# Side-chain changes in a nanobody directed at a bacterial heavy metal-binding domain-containing protein

The starting nanobody covered a surface where strands meet a helix on the target, a bacterial heavy metal-binding domain-containing protein. This surface offered a hydrophobic patch, exposed backbone and acidic side chains. All structures and binding effects described here were computed, and none was measured.

Target sequence: MIFGGSKKFKNAGEDESRDLQNDQARDAYLSGKFKIVTTDSIDGRDVKLVFGLVVARGYNFDTAFYGLIARAMDAGAEAVLGYRENVAFHPEGDRFYSCYGTAVMLQPKK

Starting nanobody, numbered sequentially rather than by an antibody scheme: EVQLVESGGGLVQAGGSLRLSCAASGRTDYTVIRGWFRQAPGKERTFVARIGVALGTTYYADSVKGRFTISRDNAKNTVYLQMNSLKPEDTAIYYCAAREVYSPGNTFQYWGQGTQVTVSS

In silico complex, binder last:
């Protein structure tokens, strides 16, 4: 019933989940606009909303790292807390990065 | 619980410009993305643009890139769609929409009543 192709759920106009390009994420990170930390807070700003776990993977670090930021930004978050990463080898011998953390929106500083 | 009200629609000649506004009220603290969609007569509603509340990150449908600009005034809880270089194919009812932080499938939960934009040759 609901799975019966709820008429507009797959409409392109209502499904706009386009991923942010890694270049936009890289610029946001390098300018300090988007923050990512291993701790549970940033500059003493309280968490306003927790979006939840975000994860990105890639065969090089930049793809995984900026992919993570892009996903968080696409969801509407402004920061990632509790940042972690794993490095493993793919069966074909290439390095494999998994970057993750908690995407959040923060209270205004003042 | 969130109300969205569009304004600024109207009739404009091709090549012209128009600015739409969408004022939000109610419990807006959990709306993290605002967007614009449009529906031409007899067609499905389609995505136009969206903006993140926190950082102002924008996305645009390919058909409007370079011509339309979405923006937000946080103090007024209002989003705008600046539409330049308008074409007859931009004729549609334009809907403002808002997405909650926990929306399934990146769907928009709140919708305005729509405002008509008509672009004449």
């Amino acid at each position: 019933m609901i799975f019966g192709g709820s008429k507009k759920f797959k409409n392109a106009g209502e499904d706009e989940s386009r991923d942010l390009q890694n270049d936009q994420a890289r610029d946001a990170y390098l300018s300090g606009k988007f923050k990512i930390v291993t701790t549970d807070s940033i500059d003493g700003r309280d968490v306003k909303l927790v979006f939840g776990l975000v994860v990105a993977r890639g065969y090089n670090f930049d793809t995984a790292f900026y992919g993570l930021i892009a996903r968080a930004m696409d969801a509407g978050a402004e920061a990632v807390l509790g940042y972690r990463e794993n490095v493993a080898f793919h069966p074909e011998g290439d390095r494999f990065y998994s970057c993750y953390g908690t995407a959040v929106m923060l209270q205004p500083k003042k | 619980e969130v109300q969205l009200v569009e304004s600024g629609g109207g009739l404009v000649q091709a090549g012209g410009s128009l600015r739409l506004s969408c004022a939000a009220s109610g419990r807006t603290d959990y709306t993290v993305i605002r967007g614009w969609f449009r529906q031409a007569p007899g067609k499905e509603r389609t995505f136009v643009a969206r903006i993140g509340v926190a950082l102002g990150t924008t996305y645009y449908a390919d058909s409007v890139k370079g011509r339309f600009t979405i923006s937000r005034d946080n103090a007024k809880n209002t989003v705008y769609l600046q539409m330049n270089s308008l074409k007859p194919e931009d004729t549609a009812i334009y809907y403002c929409a808002a997405r909650e932080v926990y929306s399934p499938g990146n769907t928009f939960q709140y919708w305005g009543q729509g405002t008509q934009v008509t672009v004449s040759s």

On the target's strands, L49, F51 and M105 formed the hydrophobic patch, which met binder Y30, V32 and V101. The binder's CDR2 loop lay across target F34, E78 and the helical residues M73 and D74. Each candidate was made from the best design so far and compared with it.

## CDR3 and the target's strands

The first candidate combined P104V, G105N and F108Y, at CDR3 positions with no steady target contact. Together they were predicted to diminish binding. No reliable pose emerged, and lost contacts could not explain the result, although replacing proline and glycine can alter a loop's shape.

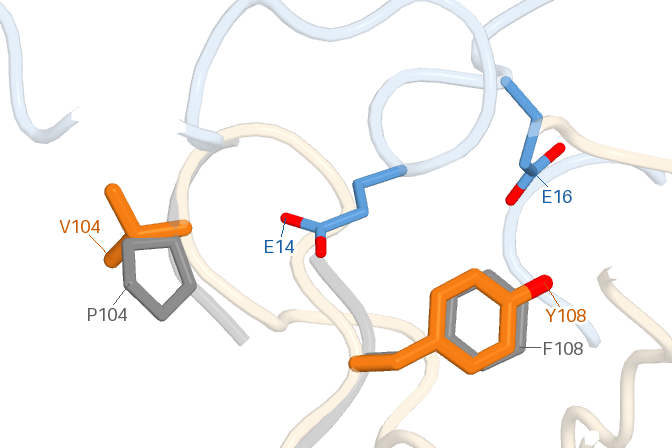
F108Y and P104V near target E14 and E16, overlaid on the earlier pose, with old side chains gray, new ones orange and target residues blue. Here and below, any dashes link polar atoms that lie close in one sampled model; some don't hold up in repeat predictions, and the text doesn't count them.

V32T, Y102R and F108Y came next. Binder V32 had rested against target F51 and M105, Y102 had hydrogen-bonded to the backbone of target V50, and F108 had no lasting contact. The combination was predicted to be damaging, and its placement was uncertain. Threonine's hydroxyl may have suited the hydrophobic patch poorly.

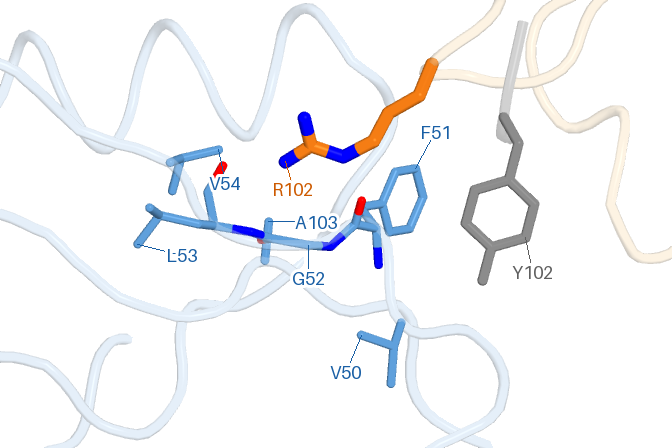
Y102R overlaid on the earlier pose, near target V50, F51 and G52.

R99I replaced an arginine that grazed target D74, while N106R replaced a residue with no steady partner. Predicted binding diminished, and the model settled on no clear pose. Removing a positive charge near the aspartate may have contributed.

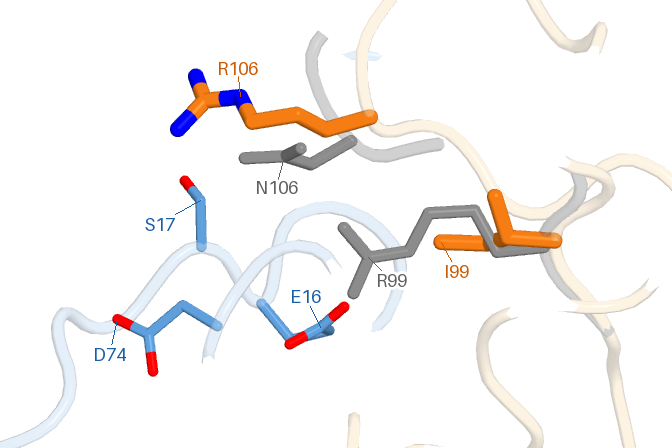
N106R and R99I overlaid on the earlier pose, with target E16, S17 and D74.

Y102D exchanged the tyrosine bonded to target V50 for a short acid, alongside G105N at a position without steady contact. This pair was predicted to be damaging. With no dependable pose, neither change could be singled out as the cause.

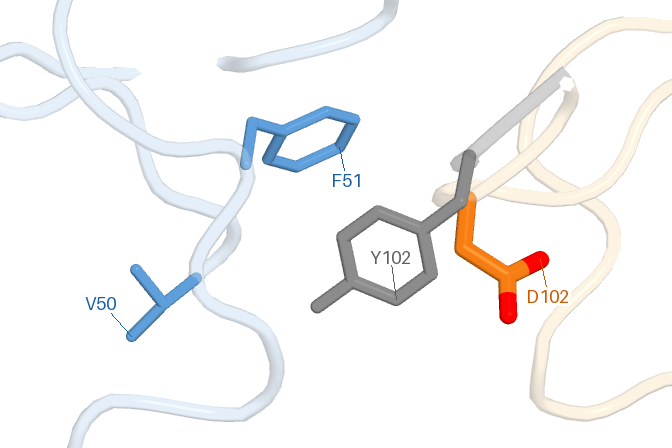
Y102D beside target V50 and F51.

## The edges of the hydrophobic patch

Y30F and L55F placed phenylalanines where the binder had leaned on target L49 and on target F34 and E78, respectively. The candidate was predicted to diminish binding and could not be placed with confidence. The missing hydroxyl at position 30 or the rigid ring at 55 could have been responsible.

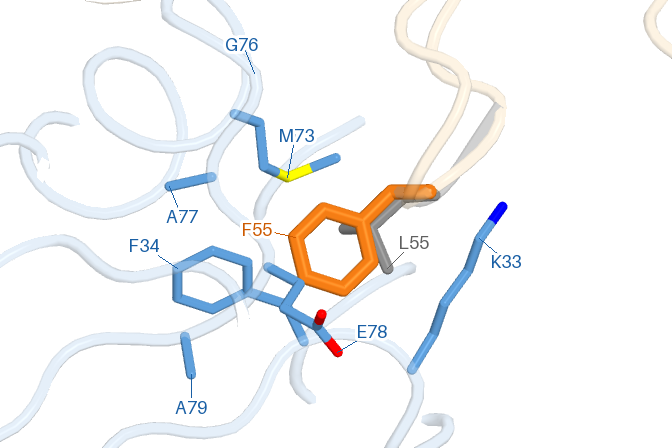
L55F overlaid on the earlier pose, among target K33, F34, M73 and E78.

T57V altered the binder residue lying against target M73, and Y102I removed the tyrosine bonded to target V50. The prediction was for diminished binding. No pose was well supported, so it remained unclear why valine, despite its resemblance to threonine, fared poorly in this pairing.

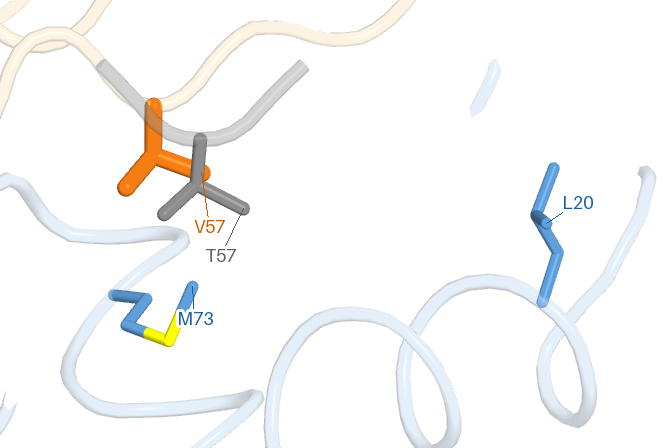
T57V next to target L20 and M73.

In the following candidate, A54K lengthened a residue nestled against target E78 and M105, and R99D reversed the charge near target D74. These changes were predicted to be damaging and left the pose unresolved. Lysine might have crowded the alanine's site, and the new aspartate might have been repelled by D74.

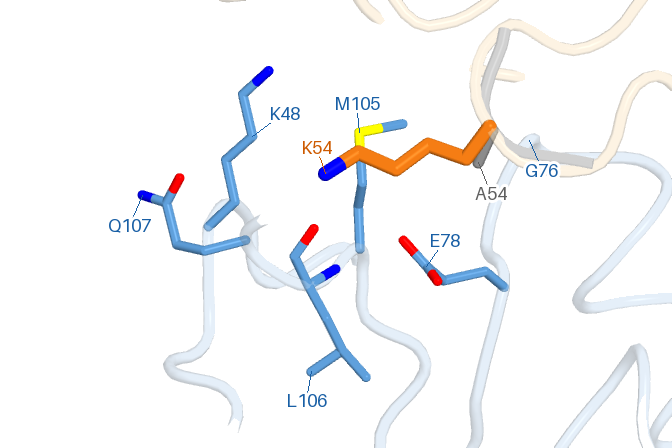
A54K overlaid on the earlier pose, near target K48, E78 and M105.

## The helical surface at M73 and D74

T57F put a ring at the binder's contact with target M73, again with Y102I at the contact with target V50. The pair was predicted to be tolerated, with binding about unchanged, and was not carried forward. In a shifted pose, F57 lay against target Q24 and M73, I102 had no steady partner, and binder Y59 gained a hydrogen bond to target S17. Since the earlier Y102I candidate differed only in having valine at 57, phenylalanine appeared the better fit, perhaps through its longer reach.

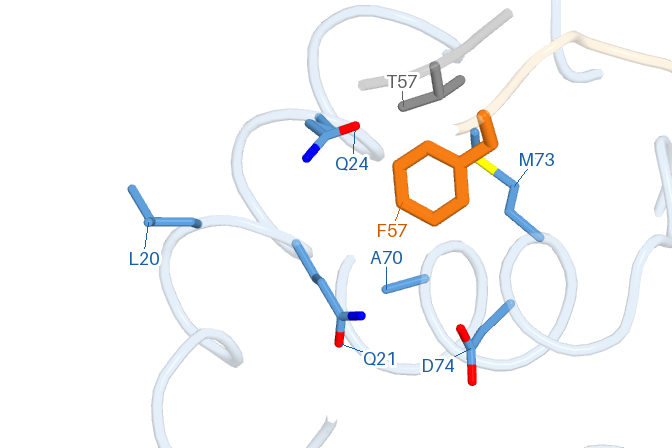
T57F among target L20, Q24, M73 and D74.

Binder Y59 had both pressed against and hydrogen-bonded to target D74, which R99 touched only lightly. Y59L with R99Q was predicted to diminish binding, and no convincing pose was found. Leucine cannot make tyrosine's side-chain hydrogen bond and glutamine lacks arginine's charge, so both may have suited this acidic site less well.

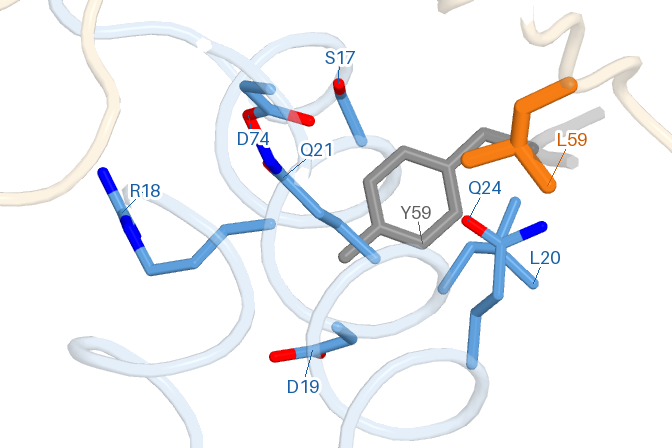
Y59L near target S17, R18, L20 and D74.

T57N changed the contact with target M73, together with G105S and F108I, where the old residues had no steady partners. A damaging effect was predicted, without a trustworthy pose. A polar amide may have been a poor neighbor for methionine, though the CDR3 changes could also have mattered.

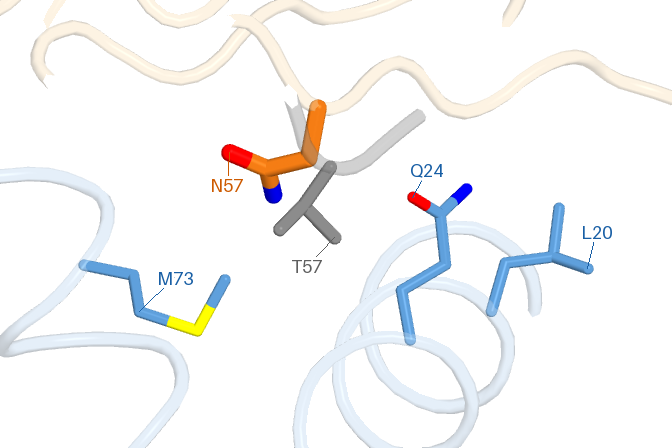
T57N with target L20, Q24 and M73.

## Contacts spanning strand and helix

Y102F removed the hydroxyl from the tyrosine bonded to target V50, and F108H replaced a ring with no persistent target contact. The two were predicted to diminish binding. The pose was indeterminate, and the effect of losing the hydroxyl could not be separated from that of adding histidine.

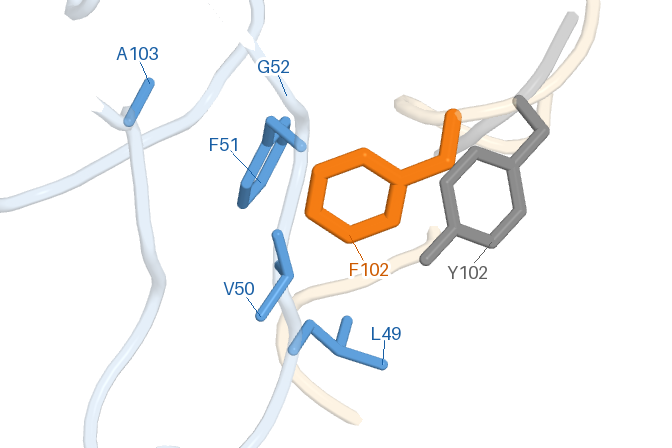
Y102F overlaid on the earlier pose, beside target L49, V50 and F51.

V32I enlarged the residue on target F51 and M105, Y59K replaced the tyrosine on target D74, and G105I added bulk where there had been no steady contact. This set was predicted to be damaging and gave no secure placement. Crowding at the patch or a stiffer CDR3 may have outweighed any attraction between lysine and D74.

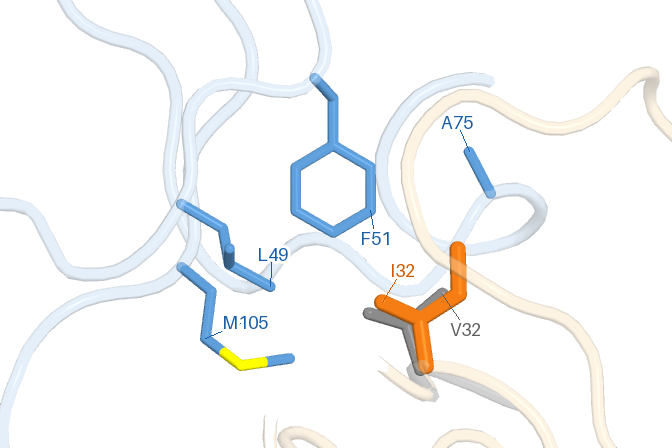
V32I overlaid on the earlier pose, among target L49, F51, A75 and M105.

D29L replaced an acid that brushed target K48 and L49, and R50K shortened the arginine hydrogen-bonded to the backbone of target D74. Binding was predicted to diminish, with no clear pose. Lysine keeps the charge but lacks arginine's reach and its flat, hydrogen-bonding guanidinium group, which may have mattered here.

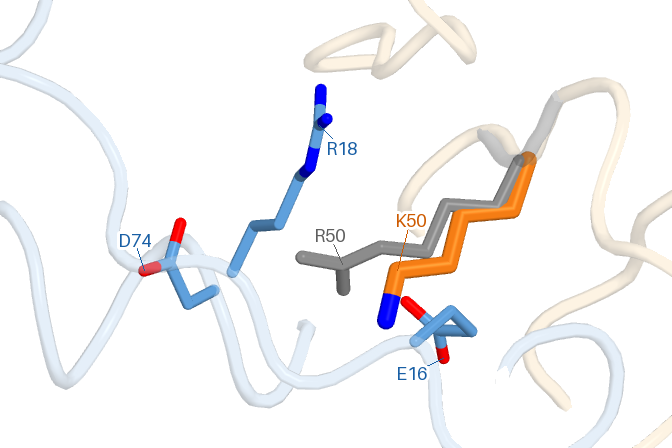
R50K overlaid on the earlier pose, near target E16, R18 and D74.

## Residues flanking the CDR contacts

R34M changed a CDR1 residue with no steady target contact, and Y102D again replaced the tyrosine bonded to target V50. The pair was predicted to boost binding and became the best design so far. The pose shifted, M34 still had no steady partner, and D102 only skimmed V50, so these contacts did not explain the gain. Because Y102D had fared poorly with G105N, its companion seemed to matter; methionine may have changed how the binder supported its loops.

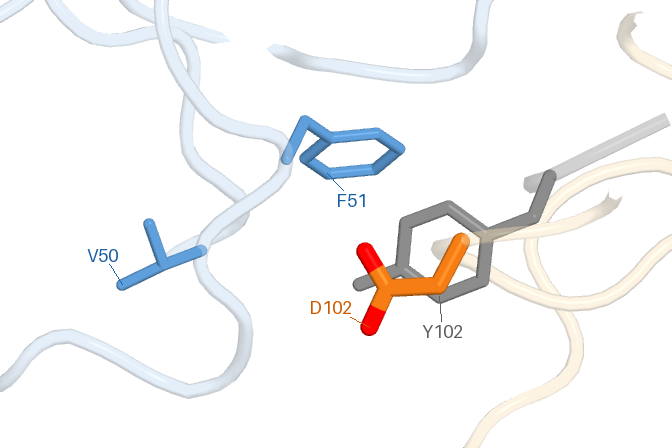
Y102D shown with target V50 and F51.

On that background came T31I, G52S and G105N. Binder T31 had only grazed target M105, and neither glycine had a steady contact. These changes were predicted to be advantageous, and all were kept. The pose moved again, with I31, S52 and N105 lightly touching target M105, G76 and A75, respectively. Such faint contacts suggested an effect on loop shape, although no single change could be credited.

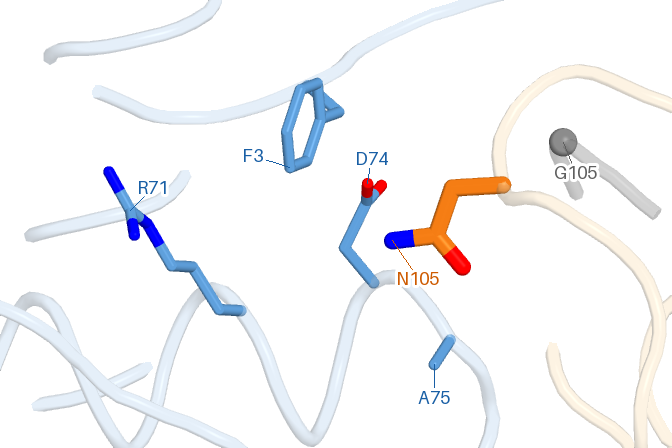
G105N near target F3, R71, D74 and A75, with the old binder laid onto the new pose.

E100D and P104V then altered CDR3 residues that lacked steady contacts. The candidate was predicted to boost binding and was carried forward. D100 remained without a partner, and V104 brushed target K7 and K8. In the shifted pose, binder V32 gained contact with target G76, framework F47 settled against target S17, and binder R50 hydrogen-bonded to S17. Replacing proline may have let the loop rearrange, but P104V had also been in the first candidate, so any benefit probably depended on the other changes.

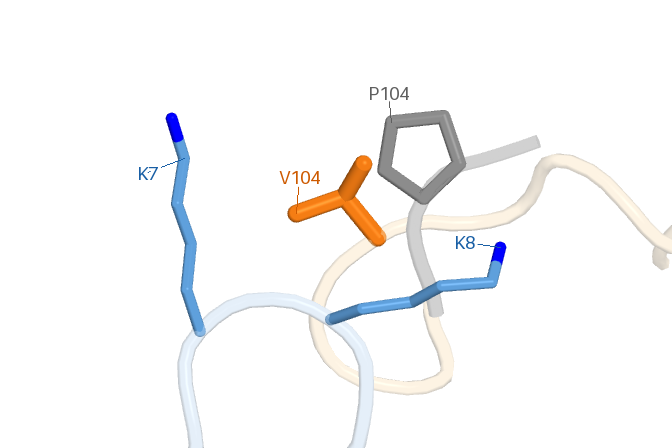
P104V beside target K7 and K8.

## CDR2 and CDR3 across the target surface

The next changes were A54V, Y59V and N105Q. Binder A54 sat against target E78 and M105, Y59 now lay on target R18, and N105 shared a backbone-to-backbone hydrogen bond with target K8. They were predicted to diminish binding sharply, and no reliable pose remained. Valine may have been too bulky at 54 and too short at 59. Glutamine could in principle retain a backbone bond, so its role was unclear.

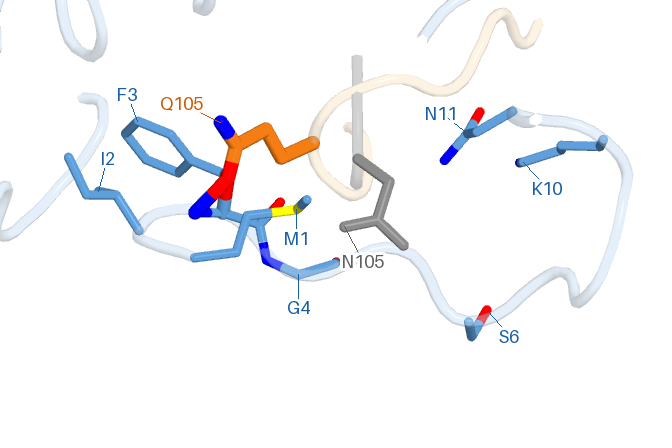
N105Q near target F3, S6, K10 and N11.

L55M, Y59S and D102W were also tried on the best design so far. Binder L55 had contacted target K33, M73 and E78, with a backbone hydrogen bond to K33; Y59 lay on target R18, and D102 grazed target K8. The combination was predicted to be damaging. M55 kept that packing and added target F34 but lacked the hydrogen bond, S59 scarcely reached R18, and W102 found no steady partner. Also lost were binder V32's contact with target G76, R50's bond to target S17 and V101's backbone bond to target K8, suggesting a wider loosening of the interface.

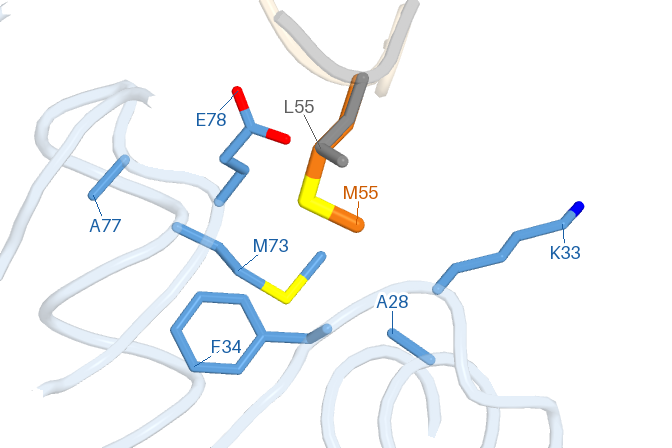
L55M among target K33, F34, M73 and E78.

## The resulting interface

The best design overall carried T31I, R34M, G52S, E100D, Y102D, P104V and G105N. It was predicted to bind far better than the starting nanobody, with moderate confidence in the modelled interface.

Final sequence: EVQLVESGGGLVQAGGSLRLSCAASGRTDYIVIMGWFRQAPGKERTFVARISVALGTTYYADSVKGRFTISRDNAKNTVYLQMNSLKPEDTAIYYCAARDVDSVNNTFQYWGQGTQVTVSS

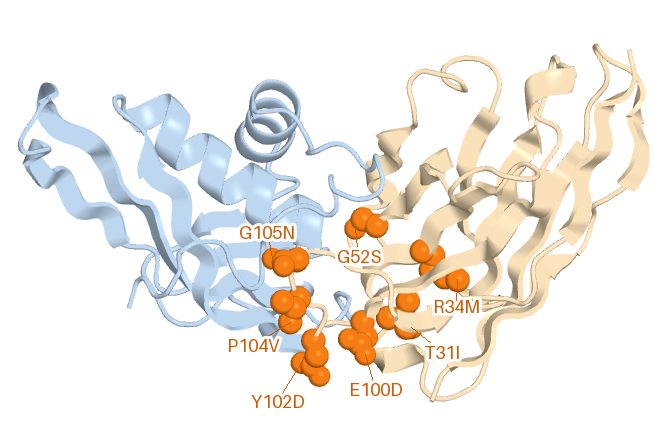
The final complex, with the target pale blue, the binder pale orange and side chains that differ from the start as orange spheres.

The predictions favored compact hydrophobic side chains over the target's strands and adjoining residues. Binder V32 and V101 shared target F51, V53 and A54 met target M105, I33 covered target A75 and G76, and L55 reached target K33, M73 and E78. At the edge, binder Y30 lay on target L49.

The polar surface was matched by long, charged or aromatic side chains. Binder R50 formed a salt bridge with target D74 and hydrogen bonds to target S17 and the R18 backbone, while R99 bonded to the D74 backbone. Binder F47 and Y59 lay against target S17 and R18, respectively, and D62 paired with R18. In CDR3, V101, S103 and N105 made hydrogen bonds involving backbone at target K8, and N106 rested on target K10, so loop shape probably mattered more there than bulk.

The predictions argued against enlarging binder V32 or A54, making position 32 polar, or replacing R50, Y59 or R99, although each such change was tested only in combination. They favored keeping those residues together with the accumulated loop changes, whose value appeared to depend on one another.